# Designing a nanobody for the VOC domain of MelA

Our surface is a helix, the loop that follows it, and a short acidic helical stretch with two prolines just beyond. It belongs to the VOC domain of MelA from Shewanella colwelliana, and the binder covering it is a nanobody.

Here is the target: GIEFTEFATPDLDFMHKVFIDFGFSKLKKHKQKDIVYYKQNDINFLLNNEKQGFSAQFAKTHGPAISSMGWRVEDANFAFEGAVARGAKPAADEVKDLPYPAIYGIGDSLIYFIDTFGDDNNIYTSDFEA

And here is the starting nanobody: EVQVVESGGGLVQPGGSLRLSCAASGFSSSFRVALIGWYRQAPGNQHERVAIIARTGEANYPDSVKGRFTISRDNAKNTGYLQMNSLKSEDTAVYYCATFIRDSRGSYAQYWGQGTQVTVSS

Modelled complex:
């Protein structure tokens, strides 16, 4: 299933208001990147306001849009290696704002493979802070 | 310092065979060679991937070499092999090995060899 949806935007305040109006709660900020974590029930949204890098260029090219998704997998490295062996284009570490294995998807967006989810051992506990 | 070294290139007649080797070294025992790929470049052309193999043995080939080339690997030796059969003049190129090496944290880096010449000529 989908673990998170990441939005790139040139207008942080507008997207924040949209998320709040849809019932999301702002919970955490990424420890190292300008990325904010929002949650509604089991739905996780990330709002990326980095000024440089993949998300910034994606927003410049497409406007406010979904720049990446996290897919739940049993083993992230296994999924990444299998996808690349089957012809997927890997995303280099220098491109990614998040430290998870990733490939390019539709519209040059990123698909991250996430194998730590649920419970207390998930990416929002390890990589984000209140 | 990670090193990737190709060997086994040479001159061969059309219809002949060659076996290329690719050895990766110079990294911690906690690192793993995740993917081994072979690429080729003829003069005036861009790199073309001709084979890739995962640690599981899953492999992929483009139509231009499918059925003639077979990639394999020895995980214990961090070495990949490309068996090239039924060689054609169109296969003449410099062949490069490229590896994706996964560190202990799950991050990947790609390393290229210097290339080995394969010439198919009568």
């Amino acid at each position: 299933g989908i673990e998170f949806t990441e939005f790139a935007t040139p207008d942080l305040d507008f997207m924040h208001k949209v998320f709040i109006d849809f019932g999301f709660s702002k919970l955490k900020k990424h420890k190292q990147k300008d990325i904010v974590y929002y949650k509604q029930n089991d739905i996780n949204f990330l709002l990326n306001n980095e000024k440089q890098g993949f998300s910034a260029q994606f927003a410049k090219t497409h406007g406010p849009a979904i720049s990446s998704m996290g897919w739940r997998v049993e083993d992230a490295n296994f999924a990444f290696e299998g996808a690349v062996a089957r012809g997927a284009k890997p995303a280099a570490d220098e491109v990614k704002d998040l430290p998870y294995p990733a490939i390019y998807g539709i519209g040059d967006s990123l698909i991250y493979f996430i194998d730590t989810f649920g419970d207390d051992n998930n990416i929002y506990t390890s990589d984000f802070e209140a | 310092e990670v090193q990737v070294v190709e060997s086994g290139g040479g001159l061969v007649q059309p219809g002949g065979s060659l076996r290329l080797s690719c050895a990766a070294s110079g990294f911690s025992s906690s690192f793993r060679v995740a993917l081994i790929g072979w690429y080729r470049q003829a003069p005036g052309n861009q790199h073309e991937r001709v084979a890739i193999i995962a640690r599981t043995g899953e492999a992929n080939y483009p139509d231009s070499v499918k059925g003639r080339f077979t990639i394999s690997r020895d995980n214990a030796k961090n070495t990949g092999y490309l068996q090239m059969n039924s060689l054609k003049s169109e296969d003449t190129a410099v062949y490069y090995c490229a590896t994706f090496i996964r560190d202990s944290r799950g991050s990947y880096a790609q390393y290229w060899g210097q290339g080995t010449q394969v010439t198919v000529s009568s």

All structures and outcomes are computed rather than measured, with each change judged by how a model rates the predicted interface. Every design is made from, and compared with, the best so far, which I call the template. Replacements are always in the binder, and numbering is sequential along each chain.

## The helix and its edges

We begin with A34N+E58Y+R102A+Y108K. In the binder, Ala34 of CDR1 rests on target Glu81, and Glu58 of CDR2 forms a salt bridge with target Arg86. In CDR3, Arg102 touches target Asn77 and pairs with Glu81, while binder Tyr108 hydrogen-bonds to both and lies against target Phe80 and Pro101.

The predicted effect is negative, and we keep the starting template. The nanobody can no longer be placed with confidence. Removing two salt bridges and a well-connected ring is a plausible cause, though we cannot divide the blame.

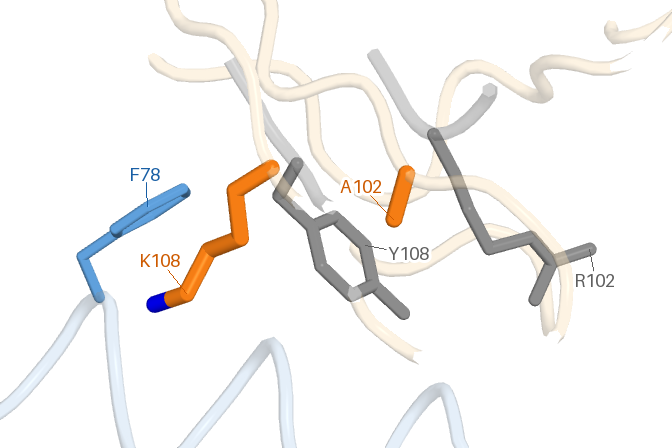
Y108K and R102A near target Phe78, with the old binder laid onto the new pose; close-ups show old side chains in gray, new ones in orange and target residues in blue. The close-ups each come from a single predicted structure, whose polar contacts are dashed; the text goes by what most predictions agree on, which may be fewer bonds.

Next comes A54T+A109S. Binder Ala54, in CDR2, only grazes target Glu81 and Ala85, and Ala109 in CDR3 has no steady partner.

This design outperforms in silico and becomes the template. The replaced positions make much the same contacts as before, but binder Arg49 gains a hydrogen bond to the backbone of target Ala85, and binder Ser107 gains one to target Asp93. The benefit may therefore be indirect.

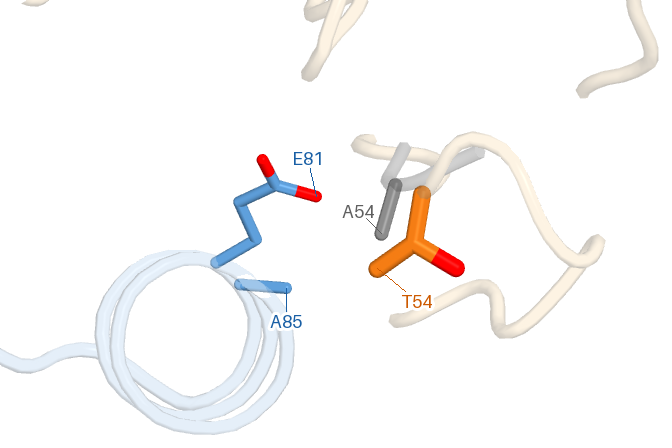
A54T beside target Glu81 and Ala85.

Now consider V33I+A34L+L35I+Y108F. In CDR1, Val33 makes no steady contact, Ala34 meets target Glu81, and Leu35 meets target Glu81 and Val84. Binder Tyr108 has its hydrogen bonds to target Asn77 and Glu81.

The calculation strongly disfavors the combination and finds no reliable pose. These replacements look conservative, but phenylalanine lacks tyrosine's hydroxyl, and leucine needs much more room than alanine. Either difference could matter.

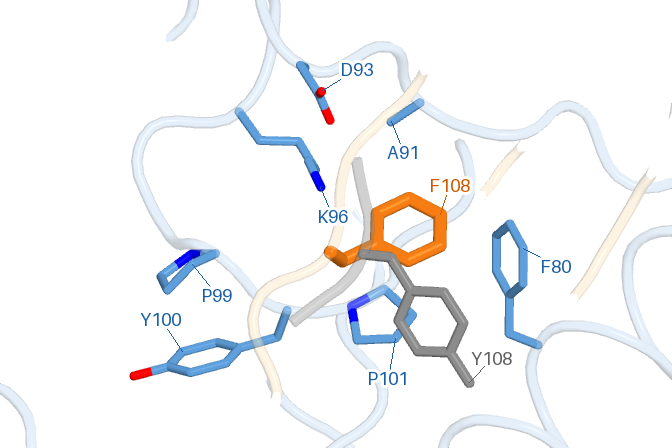
Y108F among target Phe80, Asp93, Pro99 and Pro101, with the old binder laid onto the new pose.

In F31S+L35I+A59T+S107R, binder Phe31 and Ala59 start without steady contacts. Binder Leu35 lies on target Glu81 and Val84, and binder Ser107 bonds to target Asp93.

The set is predicted to be advantageous, so we carry it forward. The pose shifts: Ile35 sits on target Val84, Thr59 brushes target Ala85, and Arg107 lies along target Asp93 and Pro99. Binder Ile52 and Thr54 settle onto target Val84 and Ala85, and binder Arg49 moves its hydrogen bonding to the backbone of target Gly87. A better fit around the helix end seems likely, but no single replacement can claim it.

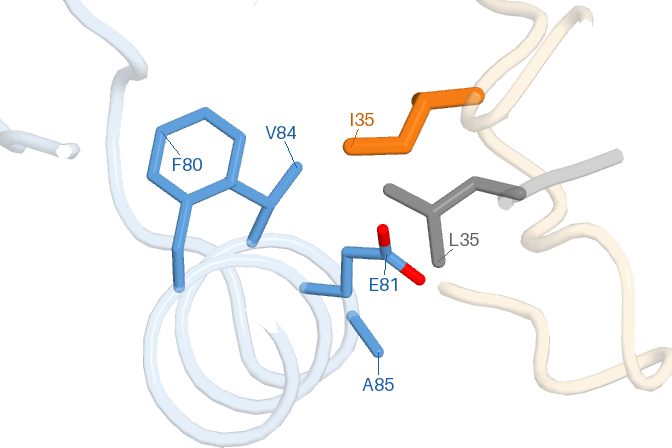
L35I against target Phe80, Glu81, Val84 and Ala85.

## The end of the helix

N60R changes a CDR2 asparagine that hydrogen-bonds to the backbone of target Ala85.

This is expected to be a much weaker binder. The arginine keeps that bond and adds contact with target Arg86, yet binder Arg49, Ile52 and Phe100 lose their contacts with target Gly87, Val84 and Phe80, respectively. Accommodating the longer side chain may unsettle the interface more than the added contacts can repay.

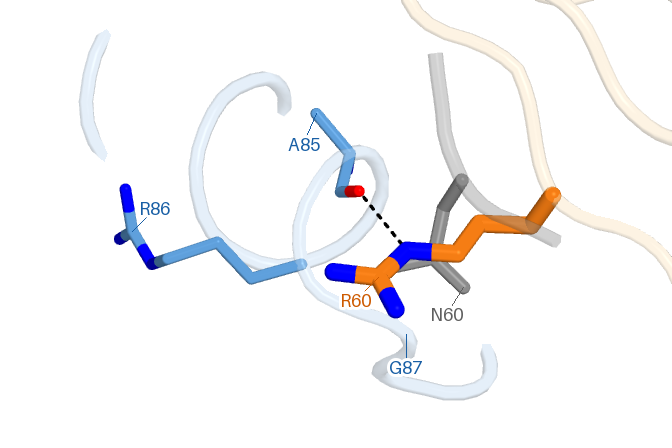
N60R beside target Ala85, Arg86 and Gly87.

With I35L+T54A+T59A+R107S we restore four starting residues. In the template, Ile35 touches target Val84, Thr54 and more faintly Thr59 touch target Ala85, and Arg107 spans target Asp93 and Pro99.

The predicted effect is strongly negative. Leu35 still reaches target Val84, but Ala54 and Ser107 hardly meet their partners, and binder Ile52 leaves Val84. Although binder Glu58 regains its salt bridge to target Arg86, the lost packing apparently matters more.

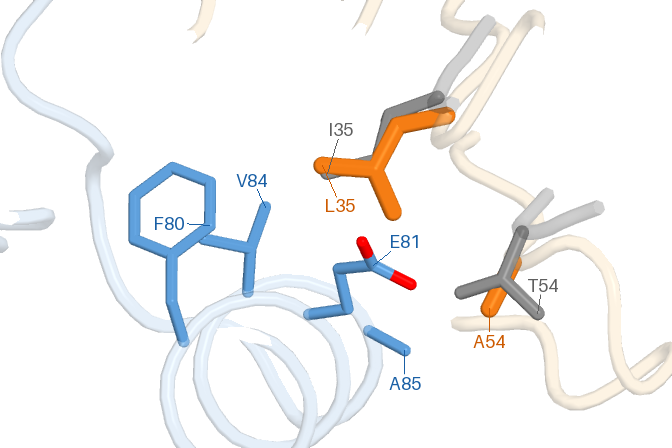
I35L and T54A along target Phe80, Glu81, Val84 and Ala85.

## The nonpolar patch between helix and loop

Take I35K+F100L. Binder Ile35 covers target Val84, while Phe100 in CDR3 spreads across target Phe80, Pro90, Ala91 and Ala92.

The pair is predicted to be severely damaging. The nanobody adopts a different pose, with Lys35 at target Phe22 and Leu100 against target Phe22 and Phe45. Presumably the original nonpolar surface is poorly served by a charge and a smaller hydrophobic group together.

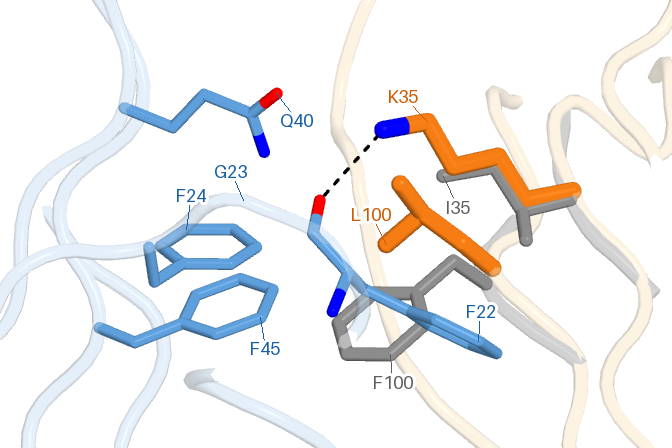
F100L and I35K near target Phe22, Phe24 and Phe45, with the old binder laid onto the new pose.

F100L+R105S+G106N+Q110E stays within CDR3. Besides Phe100 on its patch, it changes Arg105, which has no steady partner, Gly106, whose backbone bonds to target Asn77, and Gln110, which skims target Ala92.

This design underperforms by a wide margin in silico. Leu100 retains only target Phe80, Asn106 touches target Asn77 without the backbone bond, and Ser105 and Glu110 make no lasting contact. Losing hold of the target loop is one reasonable explanation.

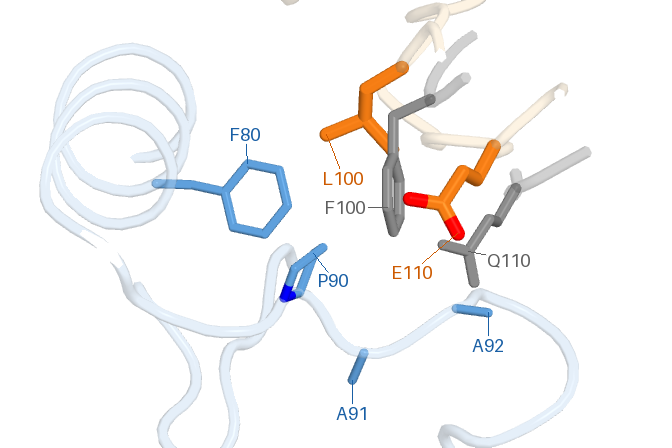
F100L and Q110E with target Phe80, Pro90, Ala91 and Ala92.

What about just F100L+G106N, replacing the ring on the patch and the glycine bonded to target Asn77?

The calculation strongly disfavors it. In a shifted pose, Leu100 touches target Phe80, Val84 and Pro90 but misses Ala91 and Ala92, and Asn106 again lacks the backbone bond. These two replacements thus suffice for a large predicted loss, though this design cannot separate them.

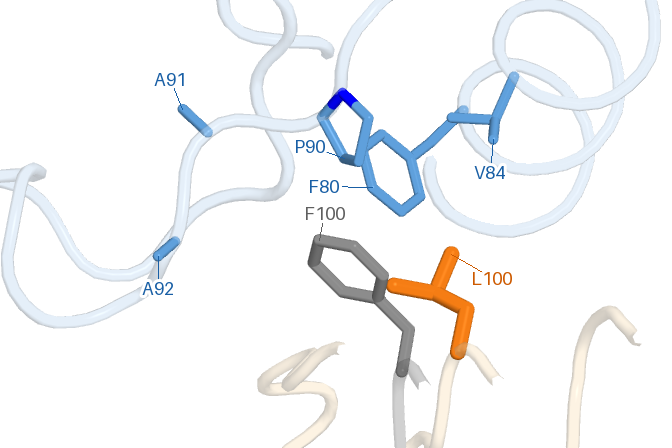
F100L among target Phe80, Val84, Pro90, Ala91 and Ala92.

Now we take Q110E alone, changing the binder glutamine that skims target Ala92.

It is slightly favored by the calculation and joins the template. Glu110 makes only glancing contact with target Ala92 and Glu94, which does not explain the small gain.

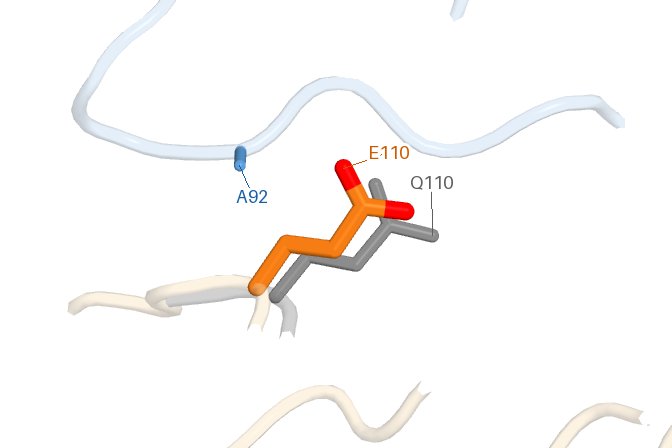
Q110E next to target Ala92.

## Across the helix and out to the acidic stretch

E58Y replaces a CDR2 glutamate that, in this template, rests on target Ala85.

We get what is expected to be a weaker binder. Tyr58 keeps that contact and also reaches target Arg86, so the contacts offer no clear reason. Perhaps a negative charge near that arginine helps even without a salt bridge.

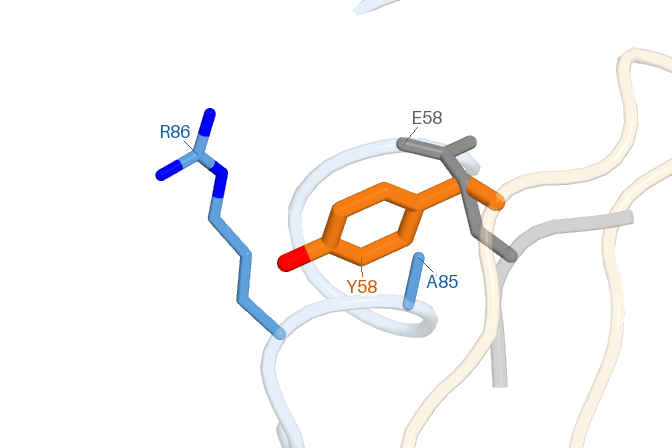
E58Y beside target Ala85 and Arg86.

In R55Y+G106N, binder Arg55 of CDR2 has no steady contact to begin with, and binder Gly106 has its backbone bond to target Asn77.

The pair is predicted to be tolerated, with essentially no change, and the template stays. Tyr55 finds no partner, and binder contacts with target Pro99 and Glu94 lapse, but Asn106 now keeps the backbone bond while leaning on Asn77. Since asparagine can fit here, Leu100 becomes the likelier cause of the loss with F100L+G106N.

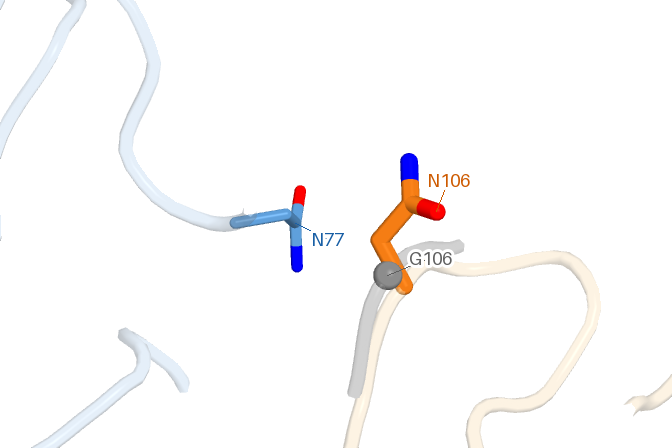
G106N beside target Asn77.

F100Y adds a hydroxyl to the binder ring that now lies on target Pro90 and Ala92.

Here the predicted effect is negative. Tyr100 holds target Pro90 but loses Ala92. I infer that this patch suits a plain aromatic ring, with tyrosine too polar or too long and leucine covering it less well.

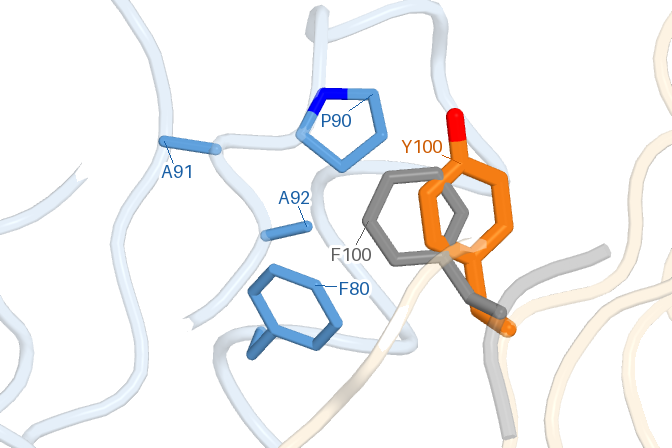
F100Y among target Phe80, Pro90, Ala91 and Ala92.

R107S+S109A restores two starting residues in CDR3. Arg107 lies against target Asp93 and Pro99, and binder Ser109 by now hydrogen-bonds to target Glu94.

In silico, the design falls far short of the template. Ser107 scarcely reaches target Pro99, and Ala109 bonds to target Asp93 through its backbone but has no hydroxyl for Glu94. Binder Tyr108 also loses its backbone pairing with Asp93. Together, the old residues probably help align CDR3 along this acidic edge.

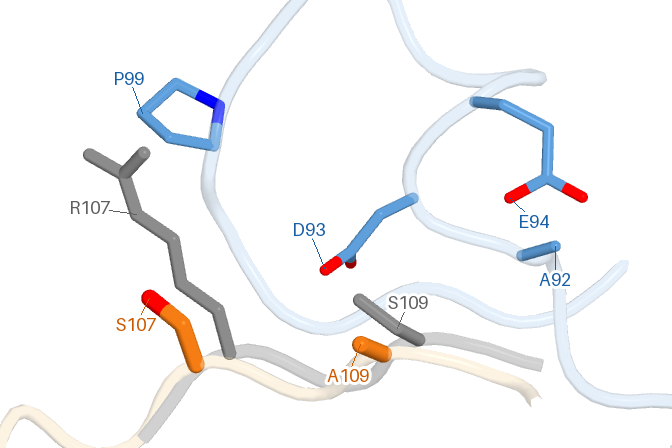
R107S and S109A with target Ala92, Asp93, Glu94 and Pro99.

With A34H+T54L we enlarge two binder residues facing the helix. Ala34 only just meets target Glu81, and Thr54 sits on target Ala85.

The change is predicted to be very damaging. His34 hydrogen-bonds to target Glu81, and Leu54 touches both Glu81 and Ala85. However, binder Arg102 loses its salt bridge to that glutamate, and binder Gly106 its bond to target Asn77. The added bulk may displace better interactions than it supplies.

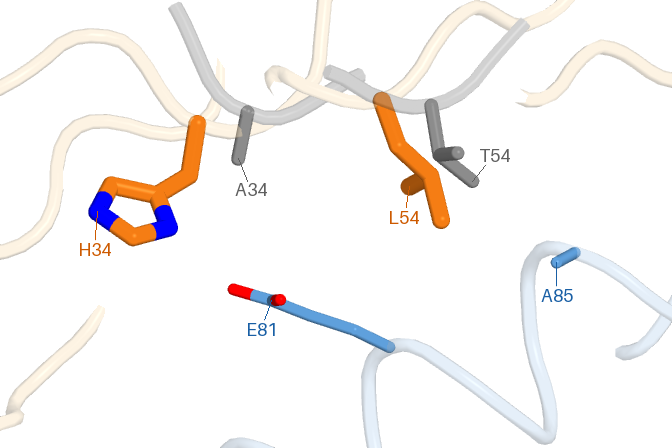
T54L and A34H against target Glu81 and Ala85.

S109E+E110D changes the binder serine bonded to target Glu94 and the glutamate that brushes target Ala92 and Glu94.

The calculation comes out strongly against it. Asp110 gains packing and a hydrogen bond to the backbone of target Asp93, but both new carboxylates lie close to that aspartate, and Asp110 also approaches target Glu94. Charge repulsion is the likely cost, and the salt bridge from binder Arg102 disappears too.

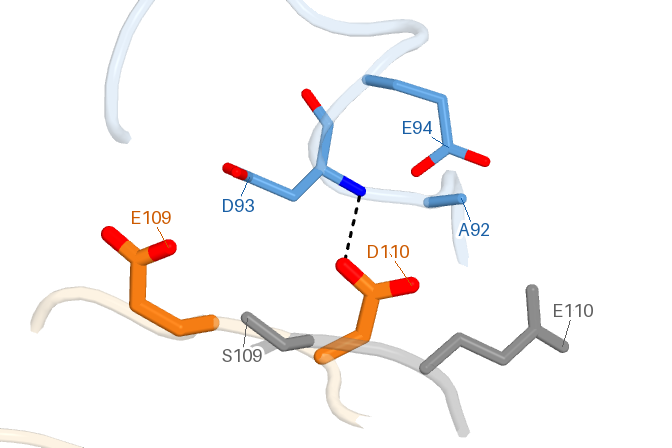
E110D and S109E near target Ala92, Asp93 and Glu94.

## The whole interface

The best design overall carries F31S+L35I+A54T+A59T+S107R+A109S+Q110E. It far outperforms the starting nanobody in silico, and its interface is predicted with confidence.

Its sequence is: EVQVVESGGGLVQPGGSLRLSCAASGFSSSSRVAIIGWYRQAPGNQHERVAIITRTGETNYPDSVKGRFTISRDNAKNTGYLQMNSLKSEDTAVYYCATFIRDSRGRYSEYWGQGTQVTVSS

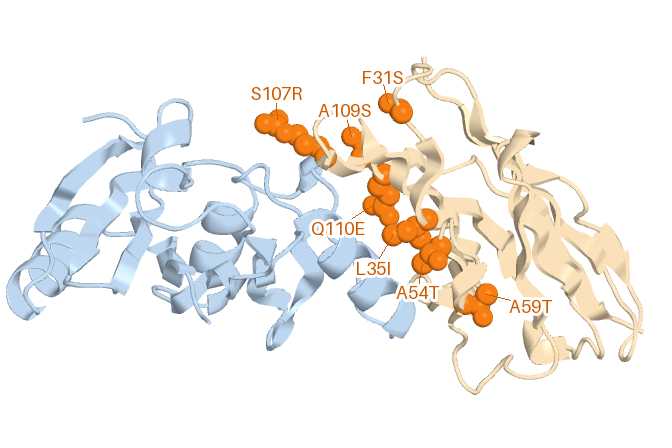
The final complex, with the target in pale blue, the binder in pale orange and side chains that differ from the start as orange spheres.

So what does MelA want? On its nonpolar surface, the predictions favor binder Phe100 over target Pro90 and Ala92, binder Ile35 and Ile52 around target Val84, and a compact threonine at binder position 54 on target Ala85. Nearby they prefer binder Glu58 to tyrosine and Asn60 to arginine, while framework Arg49 bonds to the backbone of the target loop.

For the polar contacts, the favored designs keep binder Arg102 and Tyr108 on target Asn77 and Glu81. At the acidic stretch, they place binder Arg107 along target Asp93 and Pro99 and offer the small hydroxyl of binder Ser109 to target Glu94. Support for these four residues, as for Ile35 and Thr54, comes from combined replacements.

The predictions argue against trading the binder's Phe100 for tyrosine or, probably, leucine, against adding bulk at positions 34 and 54 together, and against pressing carboxylates close to target Asp93 and Glu94. They repeatedly disfavor designs that gain new contacts at the expense of established ones.